# Nanobody edits against Isochorismatase domain-containing protein 2

The target is isoform 2 of Isochorismatase domain-containing protein 2: MAAARPSLGRVLPGSSVLFLCDMQEKFRHNIAYFPQIVSVAARMLKVARLLEVPVMLTEQYPQGLGPTVPELGTEGLRPLAKTCFSMVPALQQELDSRPQLRSVLLCGIEAQACILDPRSYPGLALTSLYPQNTTLDLLDRGLQVHVVVDACSSRSQVDRLVALARMRQSGAFLSTSEGLILQLVGDAVHPQFKEIQKLIKEPAPDSGLLGLFQGQNSLLH

The starting nanobody, numbered sequentially along the chain: QVQLVESGGGLVQAGGSLRLSCAASGATSSIKYFTWFRQAPGKEREFVAAVDNSDGWTTYLPSVKGRFTISRDNAKNTVYLQMSSLKPEDTAVYYCGGSDSIFFYYKKDIKYWGQGTQVTVSS

Predicted complex (target, then binder):
């Protein structure tokens, strides 16, 4: 059995999964453009429900970082709770159960998750010495990754720029939410097209991405 | 290896209550989530409720939240769906399901299905 290489960036609902990562209460004031990326991720979730794209919801150390923010609209989804060291085995089991999976659409926080005050969380501070990047782990498994750039952020715009560049250089696609939504629906004859059209009629909020391209186009190279 | 048998369906007036049962037998330790789905005539089977077999965590379709309660009796290996404040739009065949995946709300991720029990809500 040979796995097909995902070289063309094609995204289909039947072989895709939406990841909603770590958009939790304690990150509200620590993540650049947090309200905007949550708004875009919520739109992606509504589309995923309409198109029956499965959704993986993750939470980093929810006892300390709190639950997923309610405005994301994740009622009904079971969060996969993780620490910096233990995320991969539980995620691997769920991904292995889906042999037709080709693509991951990634929303949320991509920066290192366990950077906390060591005096408050001493055991968790040690785990931040070995950060994990969900995108790189998925690419190592041979999956095509689409980073939903208007639904992904970090602690700062500098960290965000560097993370996006690293992910692109590693083989991930940088995609907008609207571009992915239109690719998933395929054409105007889709039974859900009218409902999806309503969801994208309003523009995505400005999440500060255009300023990242000024002076250099490293994300385009 | 796992058998799921539903019972308790029937005819009920709007505003009434009904309790569905799902008796599970066989290698049920492999089930992470017990679920209820329903299928109205001419529509696709849709998720209604789930309970996590290990810790009792529950979730519901938004349109039934507050009216339906899923529960489990570990000693009897039975899952219940207590339905109250029933509406005509709740009319459907109700299916018990078992899943080993966190994607339990998709019918494709249900490993074991019961044969279904009819619920009819008259106005």
């Amino acid at each position: 059995m040979a796995a097909a290489r995902p070289s063309l960036g094609r995204v289909l609902p039947g072989s895709s999964v939406l990841f909603l990562c770590d958009m939790q209460e304690k990150f509200r004031h620590n993540i650049a453009y947090f309200p905007q990326i949550v708004s875009v991720a919520a739109r992606m979730l509504k589309v995923a429900r309409l198109l029956e794209v499965p959704v993986m919801l993750t939470e980093q150390y929810p006892q300390g970082l709190g639950p997923t923010v309610p405005e994301l609209g994740t009622e009904g989804l079971r969060p996969l709770a993780k620490t910096c060291f233990s995320m991969v085995p539980a995620l691997q089991q769920e991904l292995d159960s889906r042999p037709q999976l080709r693509s991951v659409l990634l929303c949320g926080i991509e920066a290192q998750a366990c950077i906390l005050d060591p005096r408050s969380y001493p055991g968790l501070a040690l785990t931040s010495l070995y950060p994990q990047n969900t995108t790189l782990d998925l690419l190592d498994r041979g999956l095509q990754v689409h980073v939903v750039v208007d639904a992904c952020s970090s602690r700062s715009q500098v960290d965000r720029l560097v993370a996006l560049a690293r992910m692109r250089q590693s083989g991930a696609f940088l995609s907008t939410s609207e571009g992915l939504i239109l690719q998933l629906v395929g054409d105007a004859v889709h039974p859900q097209f009218k409902e999806i059209q309503k969801l994208i009629k309003e523009p995505a909020p400005d999440s500060g991405l255009l300023g990242l391209f000024q002076g250099q186009n490293s994300l385009l190279h | 290896q796992v058998q799921l048998v539903e019972s308790g369906g029937g005819l009920v007036q709007a505003g009434g209550s009904l309790r569905l049962s799902c008796a599970a037998s066989g290698a049920t330790s492999s089930i992470k989530y017990f679920t209820w789905f329903r299928q109205a005539p001419g529509k696709e089977r849709e998720f209604v409720a789930a309970v996590d077999n290990s810790d009792g965590w529950t979730t519901y379709l938004p349109s039934v939240k507050g009216r339906f309660t899923i529960s489990r009796d570990n000693a009897k290996n039975t899952v219940y769906l207590q339905m109250s404040s029933l509406k005509p739009e709740d009319t459907a065949v109700y299916y018990c399901g078992g899943s080993d995946s966190i994607f339990f709300y998709y019918k494709k991720d249900i490993k074991y299905w019961g044969q279904g029990t009819q619920v009819t809500v008259s106005s």

All structures and binding outcomes here come from computation, and none has been measured.

## Candidate 1

Q: What do D55S and I102A do to the starting nanobody?

A: The predicted effect is neutral, so the starting design remains the parent, the running best. In CDR2, S55 replaces a salt bridge to target R78 with a hydrogen bond. In CDR3, the small A102 loses packing on target M56, R78 and L80 but keeps its backbone hydrogen bond to E94. New contacts, including a salt bridge from binder K32 to target E94, may compensate.

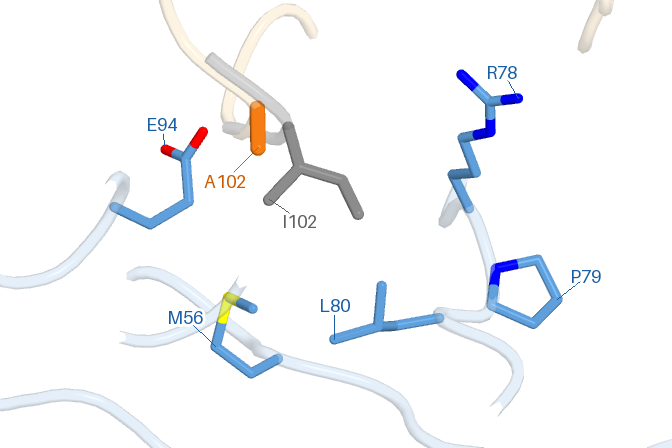
I102A beside target M56, R78, L80 and E94, with the old side chain gray, the new one orange and target residues blue. Here and below, any dashes link polar atoms that lie close in one sampled model; the discussion ignores those that don't recur across predictions.

## Candidate 2

Q: How does the parent respond to D52F and F104M?

A: This candidate scores below it and is dropped. F52 rests against target R78 but cannot pair with its charge as aspartate does. M104 only grazes G76 and R78, where phenylalanine packs against the arginine. Either loss could matter.

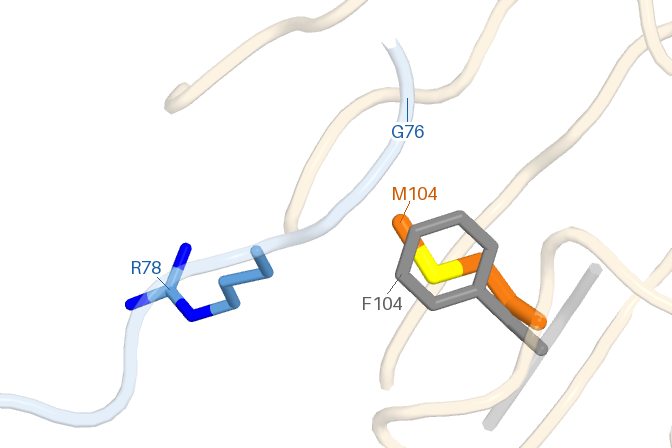
F104M near target G76 and R78.

## Candidate 3

Q: What happens with T59L and D109E?

A: The predicted effect is strongly negative, and the parent stays. Its T59 hydrogen-bonds to the backbone of target G76, and its D109 forms a salt bridge with target R98. Leucine lacks the hydroxyl and glutamate lengthens the acid, but the variant has no reliable modelled placement to show which matters.

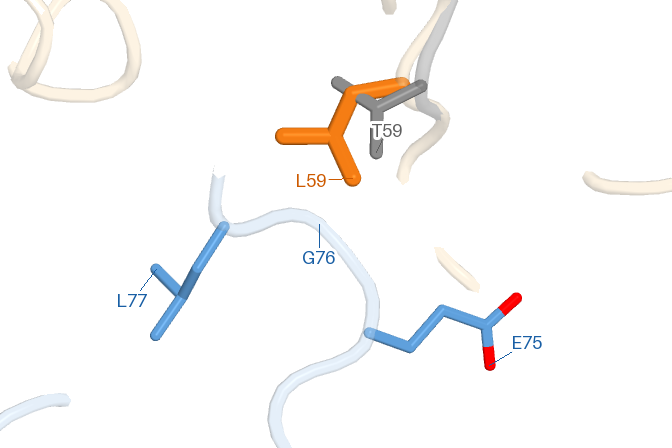
T59L near target E75, G76 and L77, with the variant laid onto the parent's pose.

## Candidate 4

Q: What about Y33R in CDR1 with D100S in CDR3?

A: The pair is expected to enhance affinity and is carried forward. Neither site engages closely: R33 brushes target G76 and R78, and S100 has no stable contact. Removing an acid near target E94 may ease repulsion. Elsewhere, binder F103 gains packing on target L91 and Y106 on R49, while I102 lets go of E94.

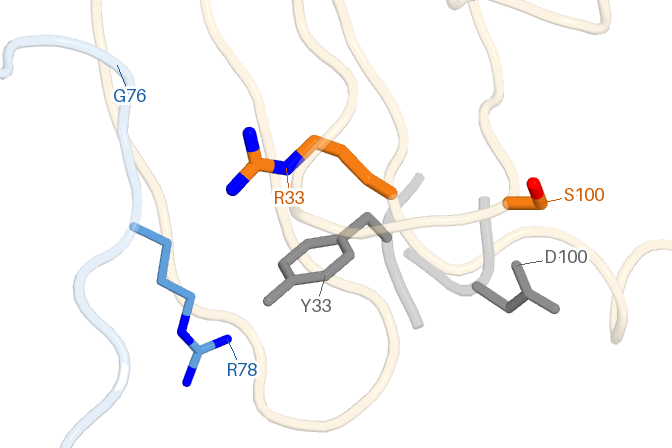
Y33R and D100S, with target G76 and R78.

## Candidate 5

Q: Where do S54K and Y106L leave the design?

A: It scores about level with the parent, which is retained. Binder position 54 makes no lasting contact with either side chain. L106 gives up tyrosine's hydrogen bonds to the target backbone at A48 and V53, yet packs along E52, V53 and P54. Tyrosine therefore seems dispensable here.

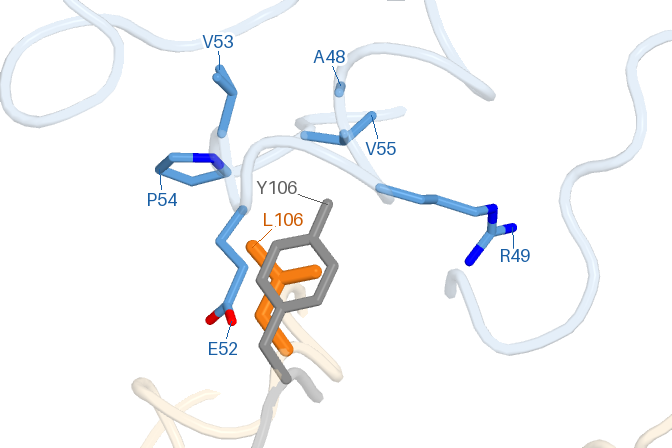
Y106L beside target A48, R49, E52, V53 and P54.

## Candidate 6

Q: How do Y106N and K108L fare together?

A: They score above the parent, and both are adopted. The compact N106 hydrogen-bonds to the backbone of target E52 and packs on E52 and P54. L108 still leans on E52, without lysine's hydrogen bond. Binder R33 gains a hydrogen bond to the backbone of target G76, which F47 now also touches, so the benefit may be spread across the interface.

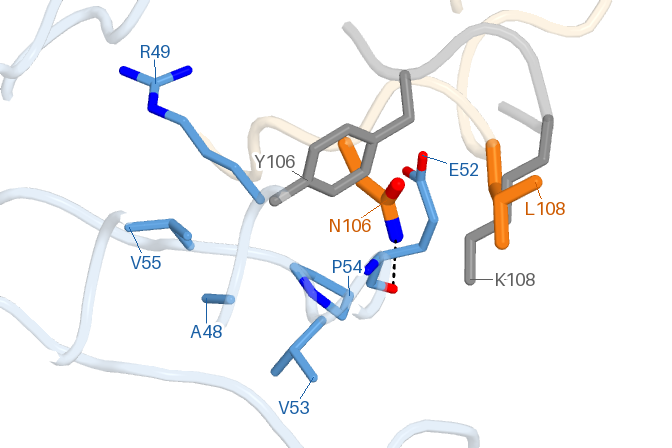
Y106N and K108L near target R49, E52, V53 and P54.

## Candidate 7

Q: What follows from F103Y and F104P?

A: They are expected to reduce affinity sharply, and neither is kept. In this parent, F104 sits in a largely hydrophobic patch that includes target V17, P54, M56, L91 and L95. Proline loses that packing, while Y103 retains only M56, L80 and E94 as partners. Binder Y105 also loses its backbone pairing with target V55, suggesting a disturbed loop.

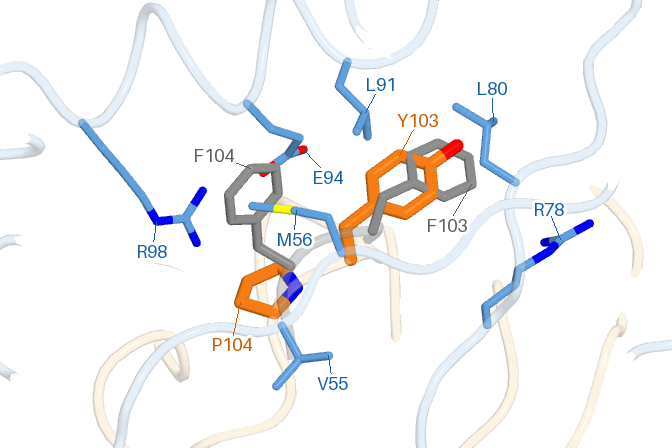
F103Y and F104P among target M56, L80, L91, E94 and R98.

## Candidate 8

Q: What is the effect of D55G with L108D?

A: The candidate scores far below the parent and is set aside. G55 abandons the salt bridge to target R78, and D108 puts a negative charge beside target E52. Lost attraction and new repulsion could both contribute.

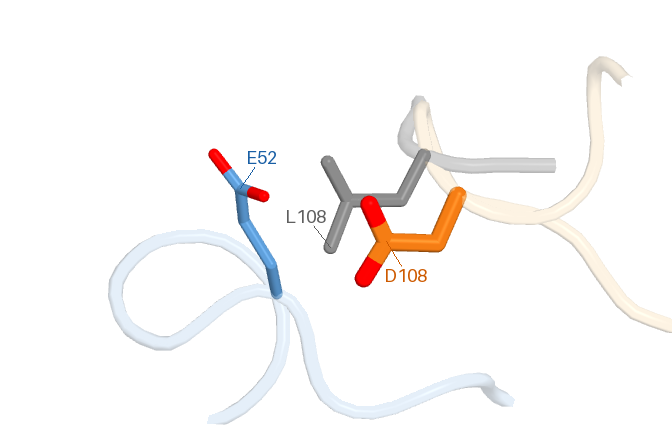
L108D next to target E52.

## Candidate 9

Q: How do S101N and F104M compare with the parent?

A: Their predicted effect is negative, so the parent stands. N101 loses serine's hydrogen bond to target E94. M104 still reaches V17, P54, M56 and R98, but no longer L91, E94 or L95. A flexible chain may fill this patch less well than a flat ring.

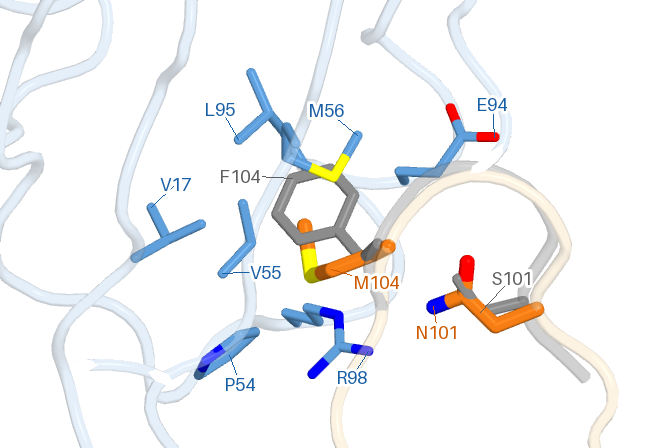
F104M and S101N near target V17, M56, E94, L95 and R98.

## Candidate 10

Q: What comes of W57Y and F103L?

A: Affinity is expected to fall, and the edits are discarded. Y57 keeps contact with target R78 but loses P79. L103 gains L91 while losing M56, R78, P79, A90 and a backbone hydrogen bond to E94. Both smaller side chains appear to cover less of the target.

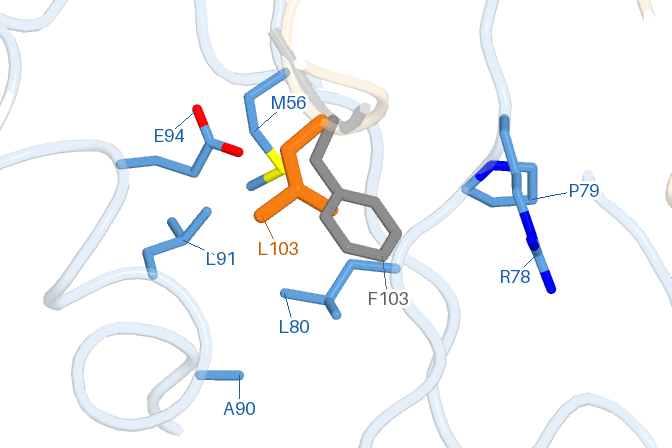
F103L among target M56, R78, L80, L91 and E94.

## Candidate 11

Q: What do T59V and D109G change?

A: The design scores well below the parent, which carries on. V59 packs on target G76 much as threonine does, whereas G109 forfeits the salt bridge to target R98. That bridge is the more visible loss, though the edits are not tested separately.

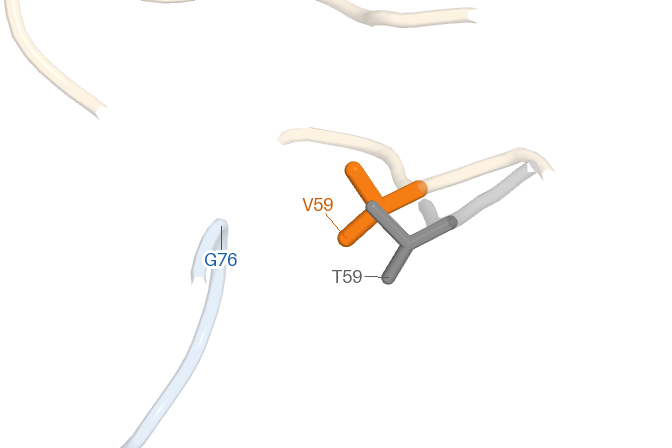
T59V beside target G76.

## Candidate 12

Q: How does F104W perform alongside L108K?

A: The predicted effect is negative, and the parent is unchanged. W104 adds a hydrogen bond to target E94 but loses L91 and L95, and binder Y105 loses its backbone pairing with target V55. K108 packs on target E52, as leucine does. The larger ring may fit the patch awkwardly.

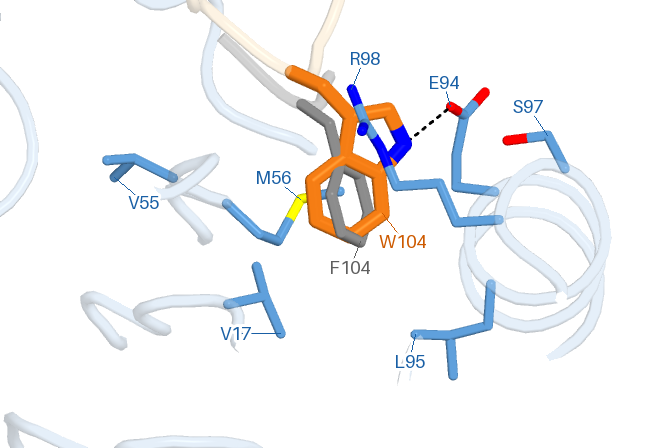
F104W among target V17, M56, E94, L95 and R98.

## Candidate 13

Q: What if D52F and D55S are combined?

A: A large drop in affinity is expected, so they go no further. Both of the parent's CDR2 salt bridges to target R78 are removed, and no dependable pose emerges. D55S is tolerated in candidate 1, with D52 intact, which suggests that R78 needs at least one acidic partner.

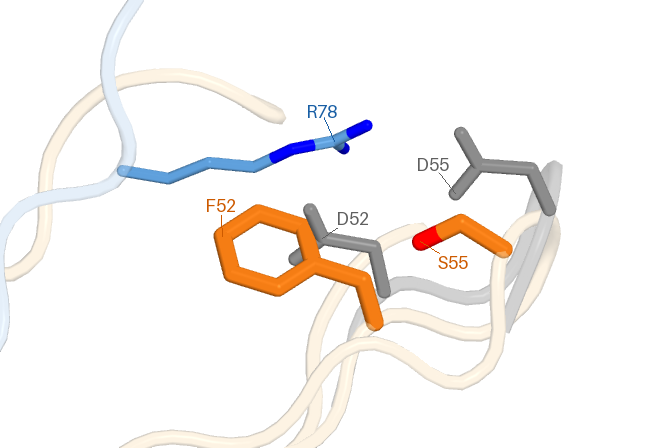
D52F and D55S around target R78.

## Candidate 14

Q: What results from I102H and N106H?

A: This variant scores far below the parent and is not retained. H102 loses the backbone hydrogen bond to target E94. H106 packs along target E52, V53 and P54 without asparagine's hydrogen bond. L106 does likewise in candidate 5 at no evident cost, so these contacts only partly explain the drop.

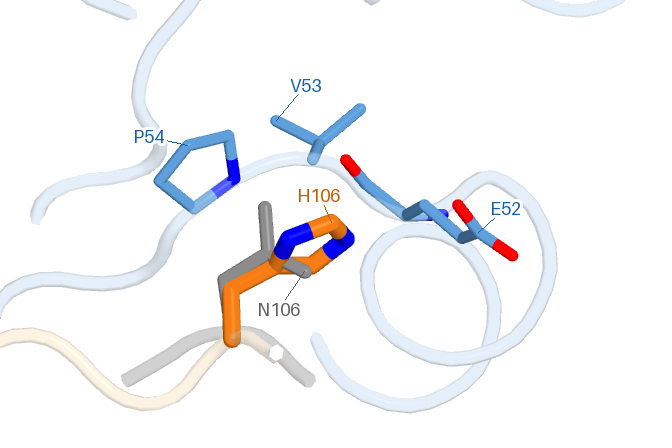
N106H beside target E52, V53 and P54.

## Candidate 15

Q: What does R33W do when paired with K107E?

A: The predicted effect is heavily negative, leaving the parent in place. Tryptophan replaces an arginine that hydrogen-bonds to target G76, and glutamate replaces a lysine at the edge of target E52. Crowding or repulsion is plausible, but the pose is too uncertain to tell.

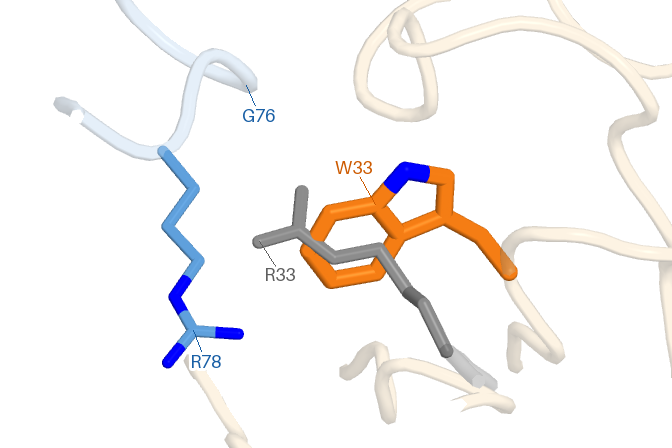
R33W with target G76 and R78.

## Candidate 16

Q: And R33K with L108E?

A: These are expected to reduce affinity greatly, and both are dropped. K33 loses the hydrogen bond to target G76, while E108 brings a like charge close to target E52. The echo of candidate 8 points to a problem with acids at binder position 108.

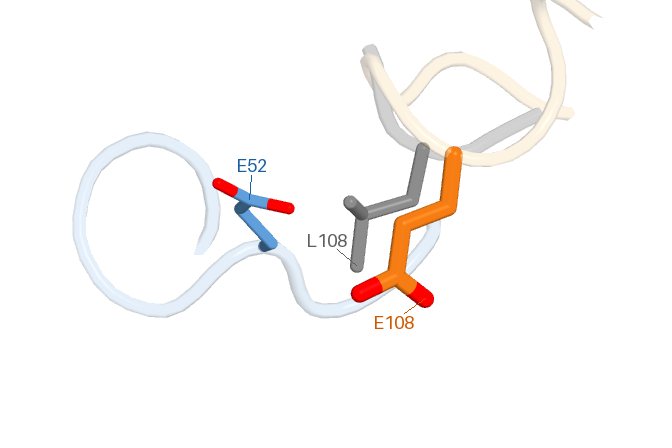
L108E next to target E52.

## Candidate 17

Q: What is the outcome of R33G and Y105D?

A: The predicted effect is positive, and this becomes the parent. G33 has no steady contact, so arginine is not essential there. D105 forms a salt bridge with target R49, and its backbone pairs with G76 instead of V55. The pose shifts, with binder I102 now pairing with the backbone of target R78. The gain may reflect this whole rearrangement.

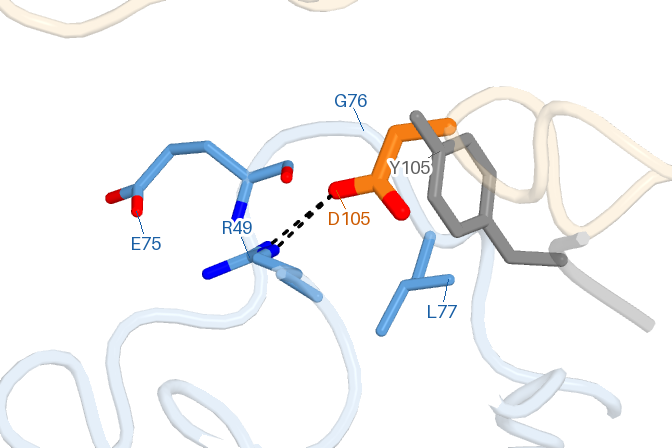
Y105D near target R49, G76 and L77, with the old binder laid onto the new pose.

## The resulting design

Candidate 17 is the best overall, scoring far above the start with a confidently predicted interface. Its net edits are Y33G, D100S, Y105D, Y106N and K108L.

Final sequence: QVQLVESGGGLVQAGGSLRLSCAASGATSSIKGFTWFRQAPGKEREFVAAVDNSDGWTTYLPSVKGRFTISRDNAKNTVYLQMSSLKPEDTAVYYCGGSSSIFFDNKLDIKYWGQGTQVTVSS

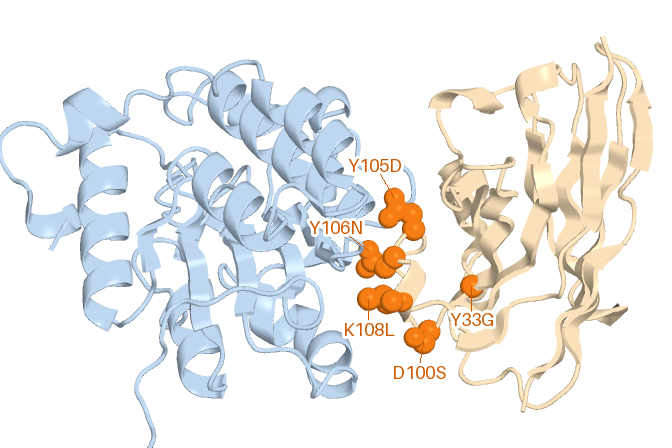
The final complex, with the target pale blue, the binder pale orange and side chains that differ from the start as orange spheres.

## What this target wants

The predictions favor acids facing the target's arginines: binder D52 and D55 at R78, D105 at R49, and D109 at R98. Near the target's acids, they favor S101 hydrogen-bonding to E94 and K107 pairing with E52.

Hydrophobic CDR3 residues supply much of the packing. In the final pose, binder F103 lies against target M56, L57, L77 and L91, and I102 against R78 and L80. Phenylalanine is also preferred at binder position 104, though that evidence comes from earlier poses. Binder W57 covers target R78, while N106 and L108 rest on P54. The target's G76–R78 backbone offers hydrogen bonds to binder T59 and to the CDR3 main chain.

The predictions argue against acids at binder positions 107 and 108, stripping both acids from around target R78, and replacing the CDR3 phenylalanines. Because every candidate carries paired edits, these single-position preferences remain inferences.